Engineer: A helical tyrosine, flanked by an aspartate and an arginine, marks this site on an LXG domain-containing protein from Lacticaseibacillus.

The target is: MSTLSSTTTTNSIQPLAHSLERLLIFKEVFAQHIQTCENIITGNCLARDTLADLKNYFARNLDHFNPFVQSLCAVPVPVRYQRDLEKIVMAVTRYRNAIEDIIEAIDAAAVDQVTFRMGVKQSRALDWVDGAYIDQLRLADGQFGYCSMVG

The starting 63-residue minibinder is: STYRVLIKFIRFLWNNNMAGKKNNKADLSKFDKSEADAEDLAFIKELEKMTVDEAFDAIILSA

Predicted structure:
């Protein structure tokens, strides 16, 4: 038996585009945390206080990210974009899991570098969702209603 | 647009107000505001009143 959920549909890609812009903000925050962790591992930074603080920043931002991911799963999109949304949600879920793994790799005294490196590699699953992708979604949506008589 | 400015701001804030200075006020004097519109500038002025930690939270929550 199929289960119907209370979902909103729309004829505009703007709700998804706006959510993806917020996603890019989260991605930048986590990218900065990852780079800091890499700098500490290579000795380019004082390690004493920053691993514990870094883990706290990571964890706090993951706590903000989790409800955002839930909201992204429910974003209304035109039917022609439903598969795109599904692919985005799958990639964002893998990304969130990668961030969790990275956070678990960080301890006040040291980083589990094998776990950290694997988490960073897995986090690249969301690299294709960038500003250019958002621009293409908006462009394609603007062209959808264009009359085929022009071709 | 606003999100692209916020991304550049996050990079600037993190790189120029790094760990160990998280309880200090955000120092935005060298941030490039050339692409910021009036709404972005007003938001940045509010961030300048905050600690680095508070500024990061404000950007993420963007109420």
């Amino acid at each position: 038996m199929s289960t119907l959920s209370s979902t909103t549909t729309t004829n505009s890609i703007q709700p998804l585009a706006h959510s993806l812009e917020r996603l890019l903000i989260f991605k930048e925050v986590f990218a900065q945390h990852i780079q800091t962790c890499e700098n500490i591992i290579t000795g380019n930074c004082l390690a004493r206080d920053t691993l514990a603080d870094l883990k706290n920043y990571f964890a706090r931002n993951l706590d903000h990210f989790n409800p955002f991911v839930q909201s992204l799963c429910a974003v209304p999109v035109p039917v022609r974009y439903q598969r795109d949304l599904e692919k985005i949600v799958m990639a964002v879920t893998r990304y969130r899991n990668a961030i969790e793994d990275i956070i678990e790799a960080i301890d006040a005294a040291a980083v589990d570098q094998v776990t950290f490196r694997m988490g960073v590699k897995q986090s690249r699953a969301l690299d294709w969702v960038d500003g250019a992708y958002i621009d293409q979604l908006r462009l394609a949506d603007g062209q959808f209603g264009y009359c085929s008589m022009v071709g | 647009s606003t999100y692209r400015v916020l991304i550049k701001f996050i990079r600037f804030l993190w790189n120029n107000n790094m760990a160990g200075k998280k309880n200090n006020k955000a120092d935005l004097s060298k941030f490039d505001k050339s692409e910021a519109d009036a709404e972005d500038l007003a938001f940045i002025k509010e961030l300048e009143k905050m600690t680095v930690d508070e500024a990061f939270d404000a950007i993420i929550l963007s109420a």

Analyst: All structures and outcomes here come from computation, not experiment.

Engineer: Binder Tyr3 rests on target Glu21 and Leu24, and binder Asp57 pairs with target Arg60. What happens with alanine in place of Tyr3 and asparagine in place of Asp57?

Analyst: Predicted binding decreases. Ala3 reaches only target Glu21, and Asn57 loses the salt bridge. Either loss could be responsible.

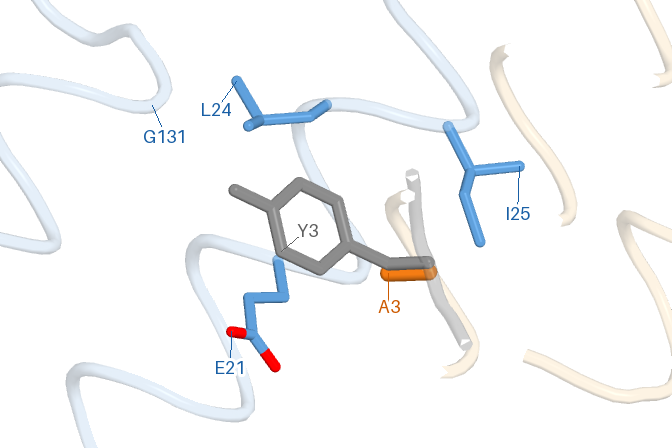
Alanine (orange) in place of Tyr3 (gray), with target Glu21, Leu24 and Ile25 (blue). The close-ups each come from a single predicted structure, whose polar contacts are dashed; some don't hold up in repeat predictions, and the text doesn't count them.

Engineer: Binder Asp53 hydrogen-bonds to target Tyr57. Would phenylalanine in its place improve on the start?

Analyst: Yes, a predicted improvement, making this the incumbent, our best so far. The pose shifts and the ring meets target His33, Asp53, Leu54 and Tyr57, probably burying more surface.

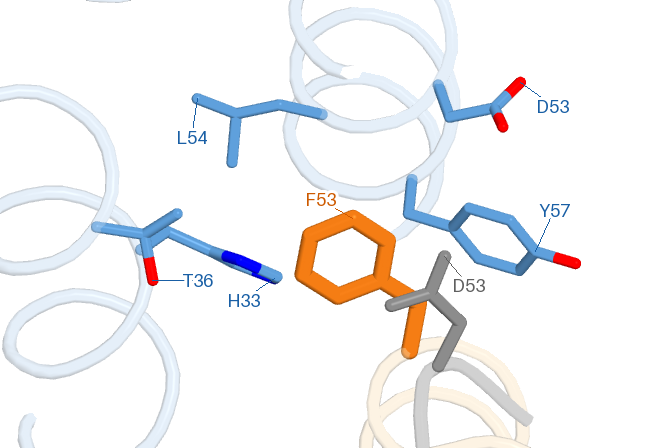
Phenylalanine in place of Asp53, old binder overlaid on the new pose, with target His33, Leu54 and Tyr57.

Engineer: Lysine in place of Leu6, which grazes target Ile25: good idea or bad?

Analyst: Bad here; predicted binding drops sharply. Lys6 lies against Ile25, while the binder's third helix loses contacts with target His33 and Asn61. That hardly explains so large a drop.

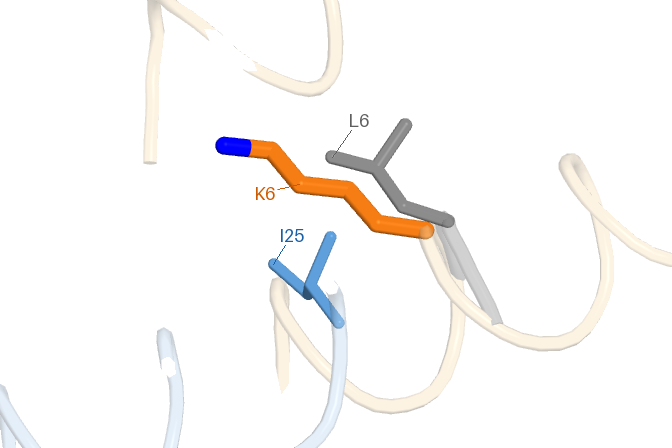
Lysine in place of Leu6, with target Ile25.

Engineer: Binder Arg11 pairs with target Glu28, and binder Met18 touches target Asn39. Would leucine in place of each hurt?

Analyst: Yes, it's predicted to hurt. Leu11 touches Glu28 without a salt bridge, Leu18 disengages, and binder Trp14 loses its hydrogen bonds. Lost polar pairing is a plausible cause.

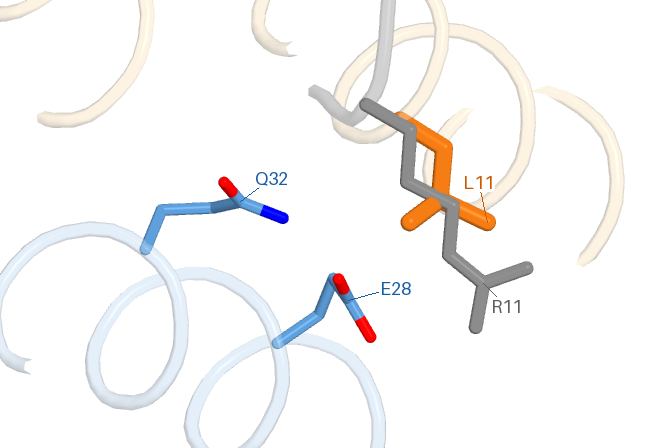
Leucine in place of Arg11, with target Glu28 and Gln32.

Engineer: What happens with histidine in place of Arg11, target Glu28's partner, and arginine in place of Phe53, which covers the patch around target Leu54?

Analyst: Predicted binding decreases greatly. His11 hydrogen-bonds to Glu28, while Arg53 leaves Leu54 and pairs with target Asp49. Losing the original salt bridge and the aromatic cover may both matter.

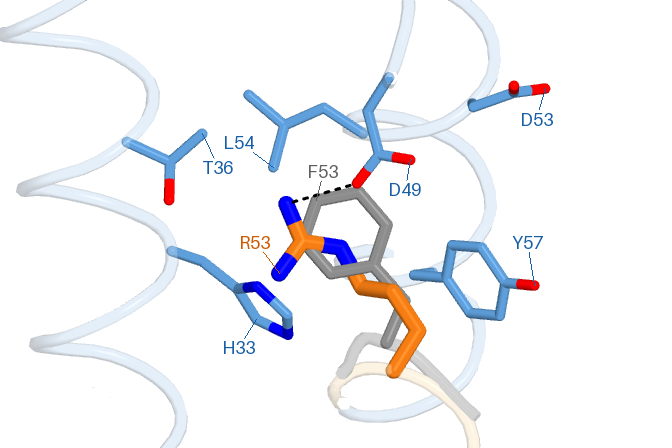
Arginine in place of Phe53, with target His33, Asp49, Leu54 and Tyr57.

Engineer: Would leucine in place of Phe9, which has no lasting target contact, beat the incumbent?

Analyst: No, it's modelled as a lateral change. Leu9 also stays off the target, which probably explains it.

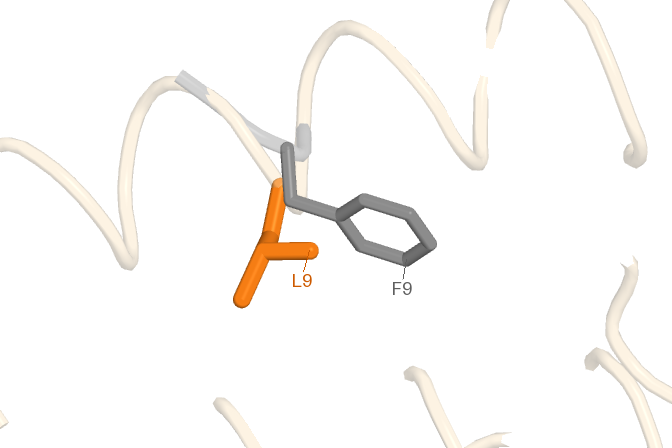
Leucine in place of Phe9, with no target residue close enough to draw.

Engineer: Lysine in place of Leu6, beside target Ile25, now with isoleucine in place of the unengaged Asn17: good idea or bad?

Analyst: Good idea; predicted affinity rises, and both carry forward. Lys6 touches Ile25, Ile17 meets target Tyr57, and binder Trp14 takes over target His33 and Leu54 from binder Phe53. Lysine alone hurts, so Ile17 seems responsible, perhaps through nonpolar contact with the tyrosine.

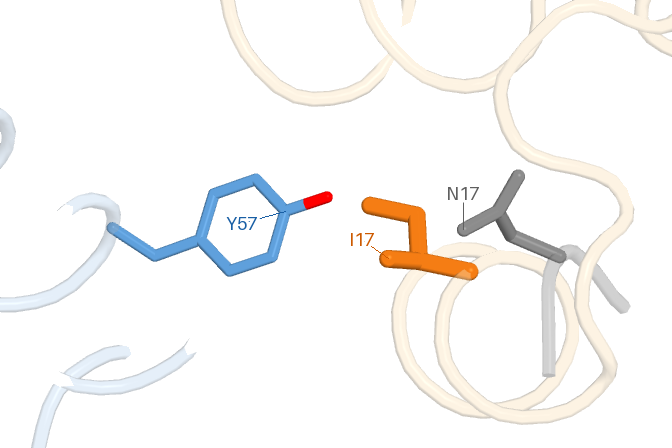
Isoleucine in place of Asn17, old binder overlaid on the new pose, with target Tyr57.

Engineer: Binder Trp14 spans target Gln32, His33, Leu54 and Tyr57 and hydrogen-bonds to Thr36. Would valine in its place hurt?

Analyst: Yes, weaker binding is expected. The pose shifts and Val14 keeps only Gln32. Valine seems too short to span the site, and its side chain cannot hydrogen-bond.

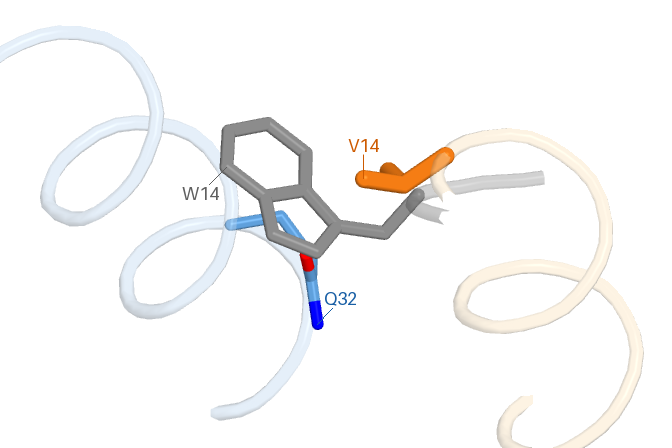
Valine in place of Trp14, old binder overlaid on the new pose, with target Gln32.

Engineer: What happens with alanine in place of Ile17, on target Tyr57, and lysine in place of Leu61, on target His64?

Analyst: Predicted binding stays put. Ala17 loses contact, and Lys61 keeps His64 but nears the target's like-charged Arg60. The pose shifts, and fresh contacts, including binder Lys21 on target Leu46, may compensate.

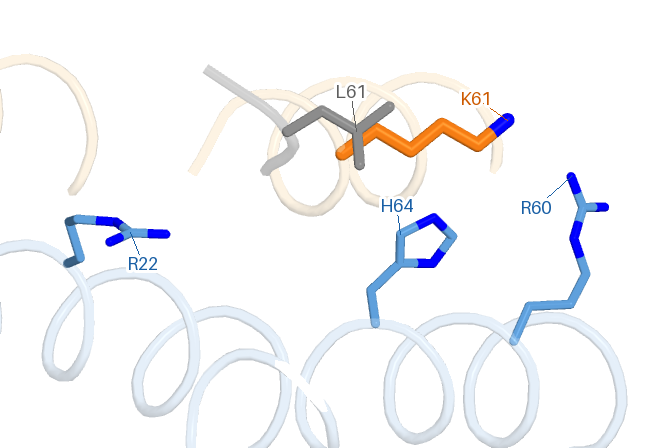
Lysine in place of Leu61, with target Arg22, Arg60 and His64.

Engineer: Binder Phe53 now lies against target Tyr57 and Arg60, and binder Ile59 brushes target Ile25. Would aspartate in place of Phe53 and valine in place of Ile59 beat the incumbent?

Analyst: Yes, a computed improvement, and both are kept. Val59 sits clear of the target, while Asp53 hydrogen-bonds to Tyr57 and pairs with Arg60. With binder Trp14 covering phenylalanine's earlier patch, an acid may now fit better, though neither replacement is tested alone.

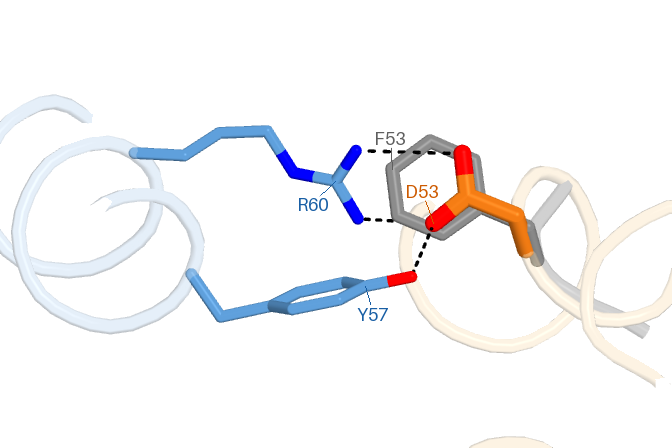
Aspartate in place of Phe53, with target Tyr57 and Arg60.

Engineer: Tyrosine in place of Arg4, which pairs with target Asp135, and methionine in place of Lys6, on target Ile25: good idea or bad?

Analyst: Neither, really; modelled binding holds steady. Tyr4 disengages and Met6 keeps Ile25, suggesting that this salt bridge is dispensable.

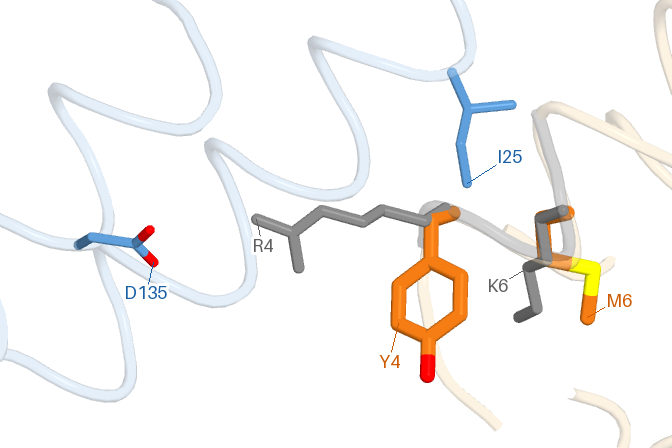
Tyrosine in place of Arg4 and methionine in place of Lys6, with target Ile25 and Asp135.

Engineer: Would valine in place of Tyr3, which covers target Glu21, Leu24 and Ile25, hurt?

Analyst: No real effect is predicted. Val3 retains Glu21 and Leu24. The earlier alanine misses Leu24, so moderate nonpolar bulk may suffice.

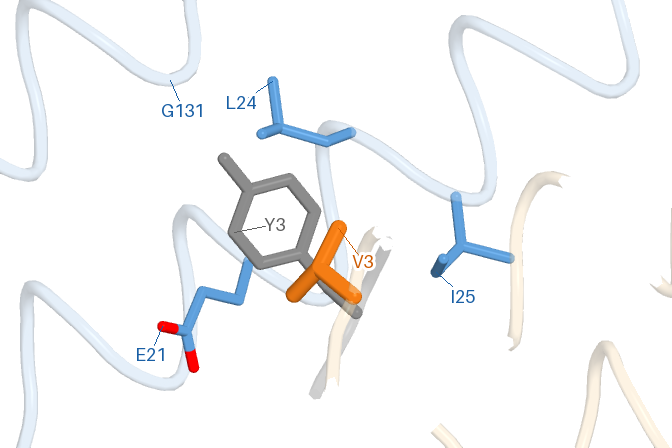
Valine in place of Tyr3, with target Glu21, Leu24 and Ile25.

Engineer: Binder Asp57 pairs with target Arg60 and hydrogen-bonds to target His64. What happens with asparagine in its place?

Analyst: Computed binding stays put. Asn57 keeps the hydrogen bond but loses the salt bridge, perhaps cheaply because binder Asp53 also pairs with Arg60.

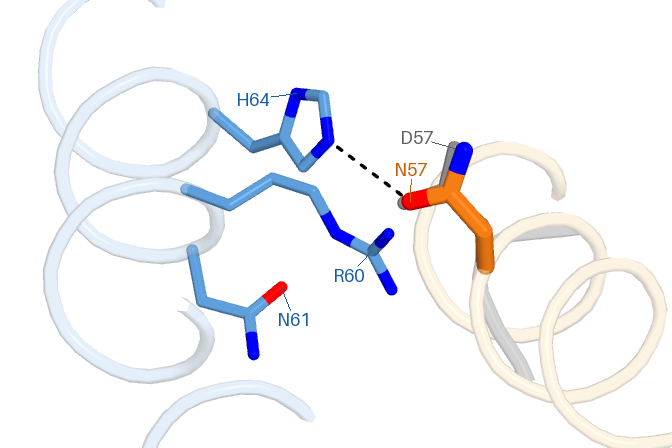
Asparagine in place of Asp57, with target Arg60, Asn61 and His64.

Engineer: Would arginine in place of the unengaged Thr2, and lysine in place of Arg4, target Asp135's partner, improve on the incumbent?

Analyst: No, the prediction is a sideways move. Neither new residue holds the target, so the Asp135 pairing again looks minor.

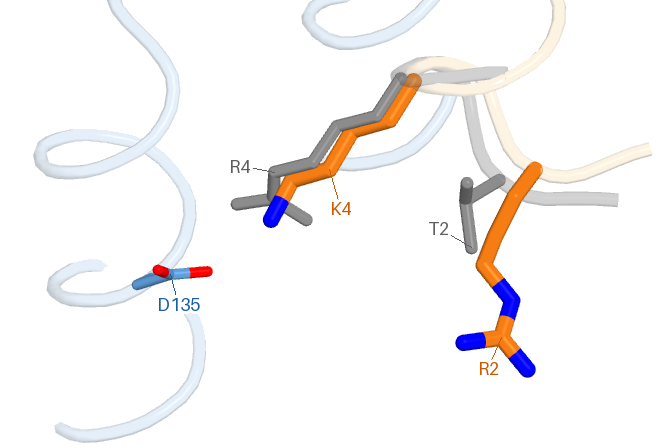
Arginine in place of Thr2 and lysine in place of Arg4, with target Asp135.

Engineer: Histidine in place of Phe56, on target His33 and Tyr57, and tryptophan in place of Asp57, bonded to target Arg60 and His64: good idea or bad?

Analyst: Bad idea; expected binding drops. His56 disengages, and Trp57 touches Arg60 and His64 without the polar bonds. Either loss could account for it.

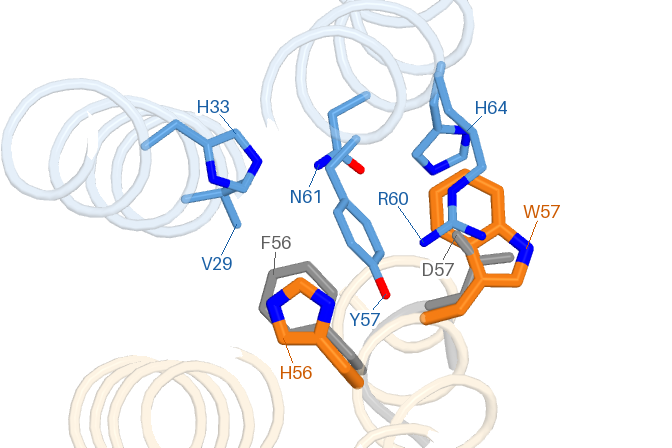
Histidine in place of Phe56 and tryptophan in place of Asp57, with target His33, Tyr57, Arg60 and His64.

Engineer: Would lysine in place of both Arg4, paired with target Asp135, and Ala19, off the interface, hurt?

Analyst: No, predicted binding barely moves. Neither lysine settles on the target, and both positions appear peripheral.

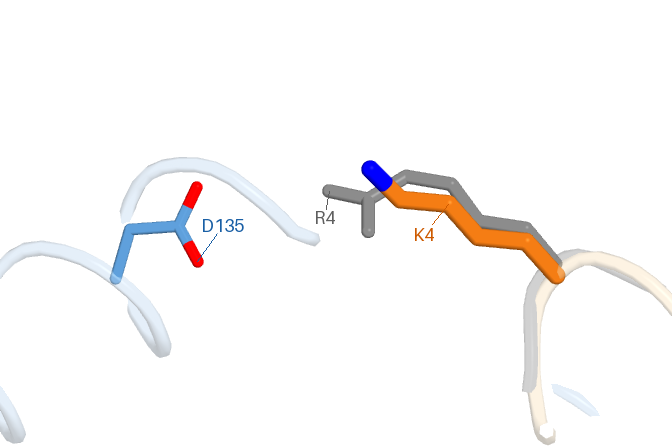
Lysine in place of Arg4, with target Asp135.

Engineer: What happens with tryptophan in place of Ile17, on target Tyr57, and phenylalanine in place of Lys22, which skims target Asp53 and Tyr57?

Analyst: Predicted binding falls steeply. Both form backbone hydrogen bonds to target Arg48, and Trp17 hydrogen-bonds to Tyr57. However, binder Met18 leaves target Thr36 and binder Phe56 leaves Tyr57, so the bulky rings may disrupt the central packing.

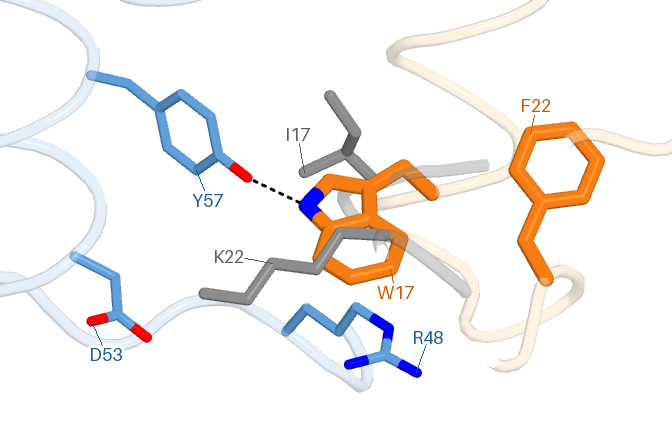
Tryptophan in place of Ile17 and phenylalanine in place of Lys22, with target Arg48, Asp53 and Tyr57.

Engineer: Which design ranks highest across these rounds?

Analyst: The incumbent carrying Lys6, Ile17 and Val59, with Asp53 restored: STYRVKIKFIRFLWNNIMAGKKNNKADLSKFDKSEADAEDLAFIKELEKMTVDEAFDAVILSA

It is predicted to bind far better than the start, with a confidently modelled interface.

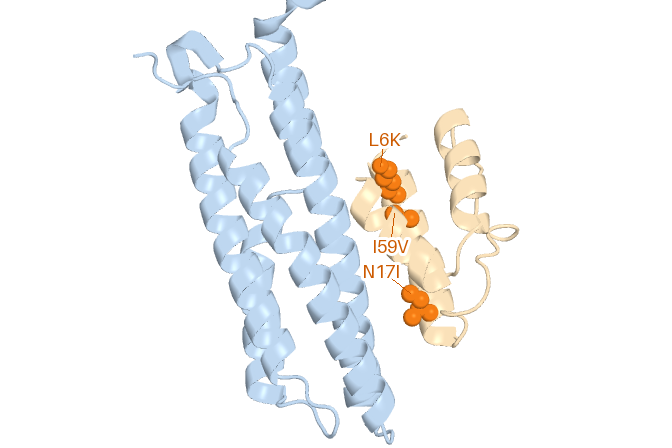
The final complex, target pale blue and binder pale orange, with side chains that differ from the start as orange spheres.

Engineer: What does this target want from a binder?

Analyst: The predictions favor surrounding target Tyr57 with the binder's large Trp14, aliphatic Ile17 and aromatic Phe56. They also favor binder Arg11 opposite target Glu28, and an acid facing target Arg60. With binder Asp53 supplying that charge, position 57 accepts asparagine, though the best choice at 53 seems to depend on its neighbours. Binder Ile7, Ile10 and Ile60 add nonpolar contact but are never varied.

Binder position 3 accepts tyrosine or valine, and position 4 is tolerant. The predictions disfavor shrinking Trp14 and introducing Lys6 alone. Judging from paired replacements only, they also disfavor removing Arg11 or Phe56 and crowding positions 17 and 22 with aromatics.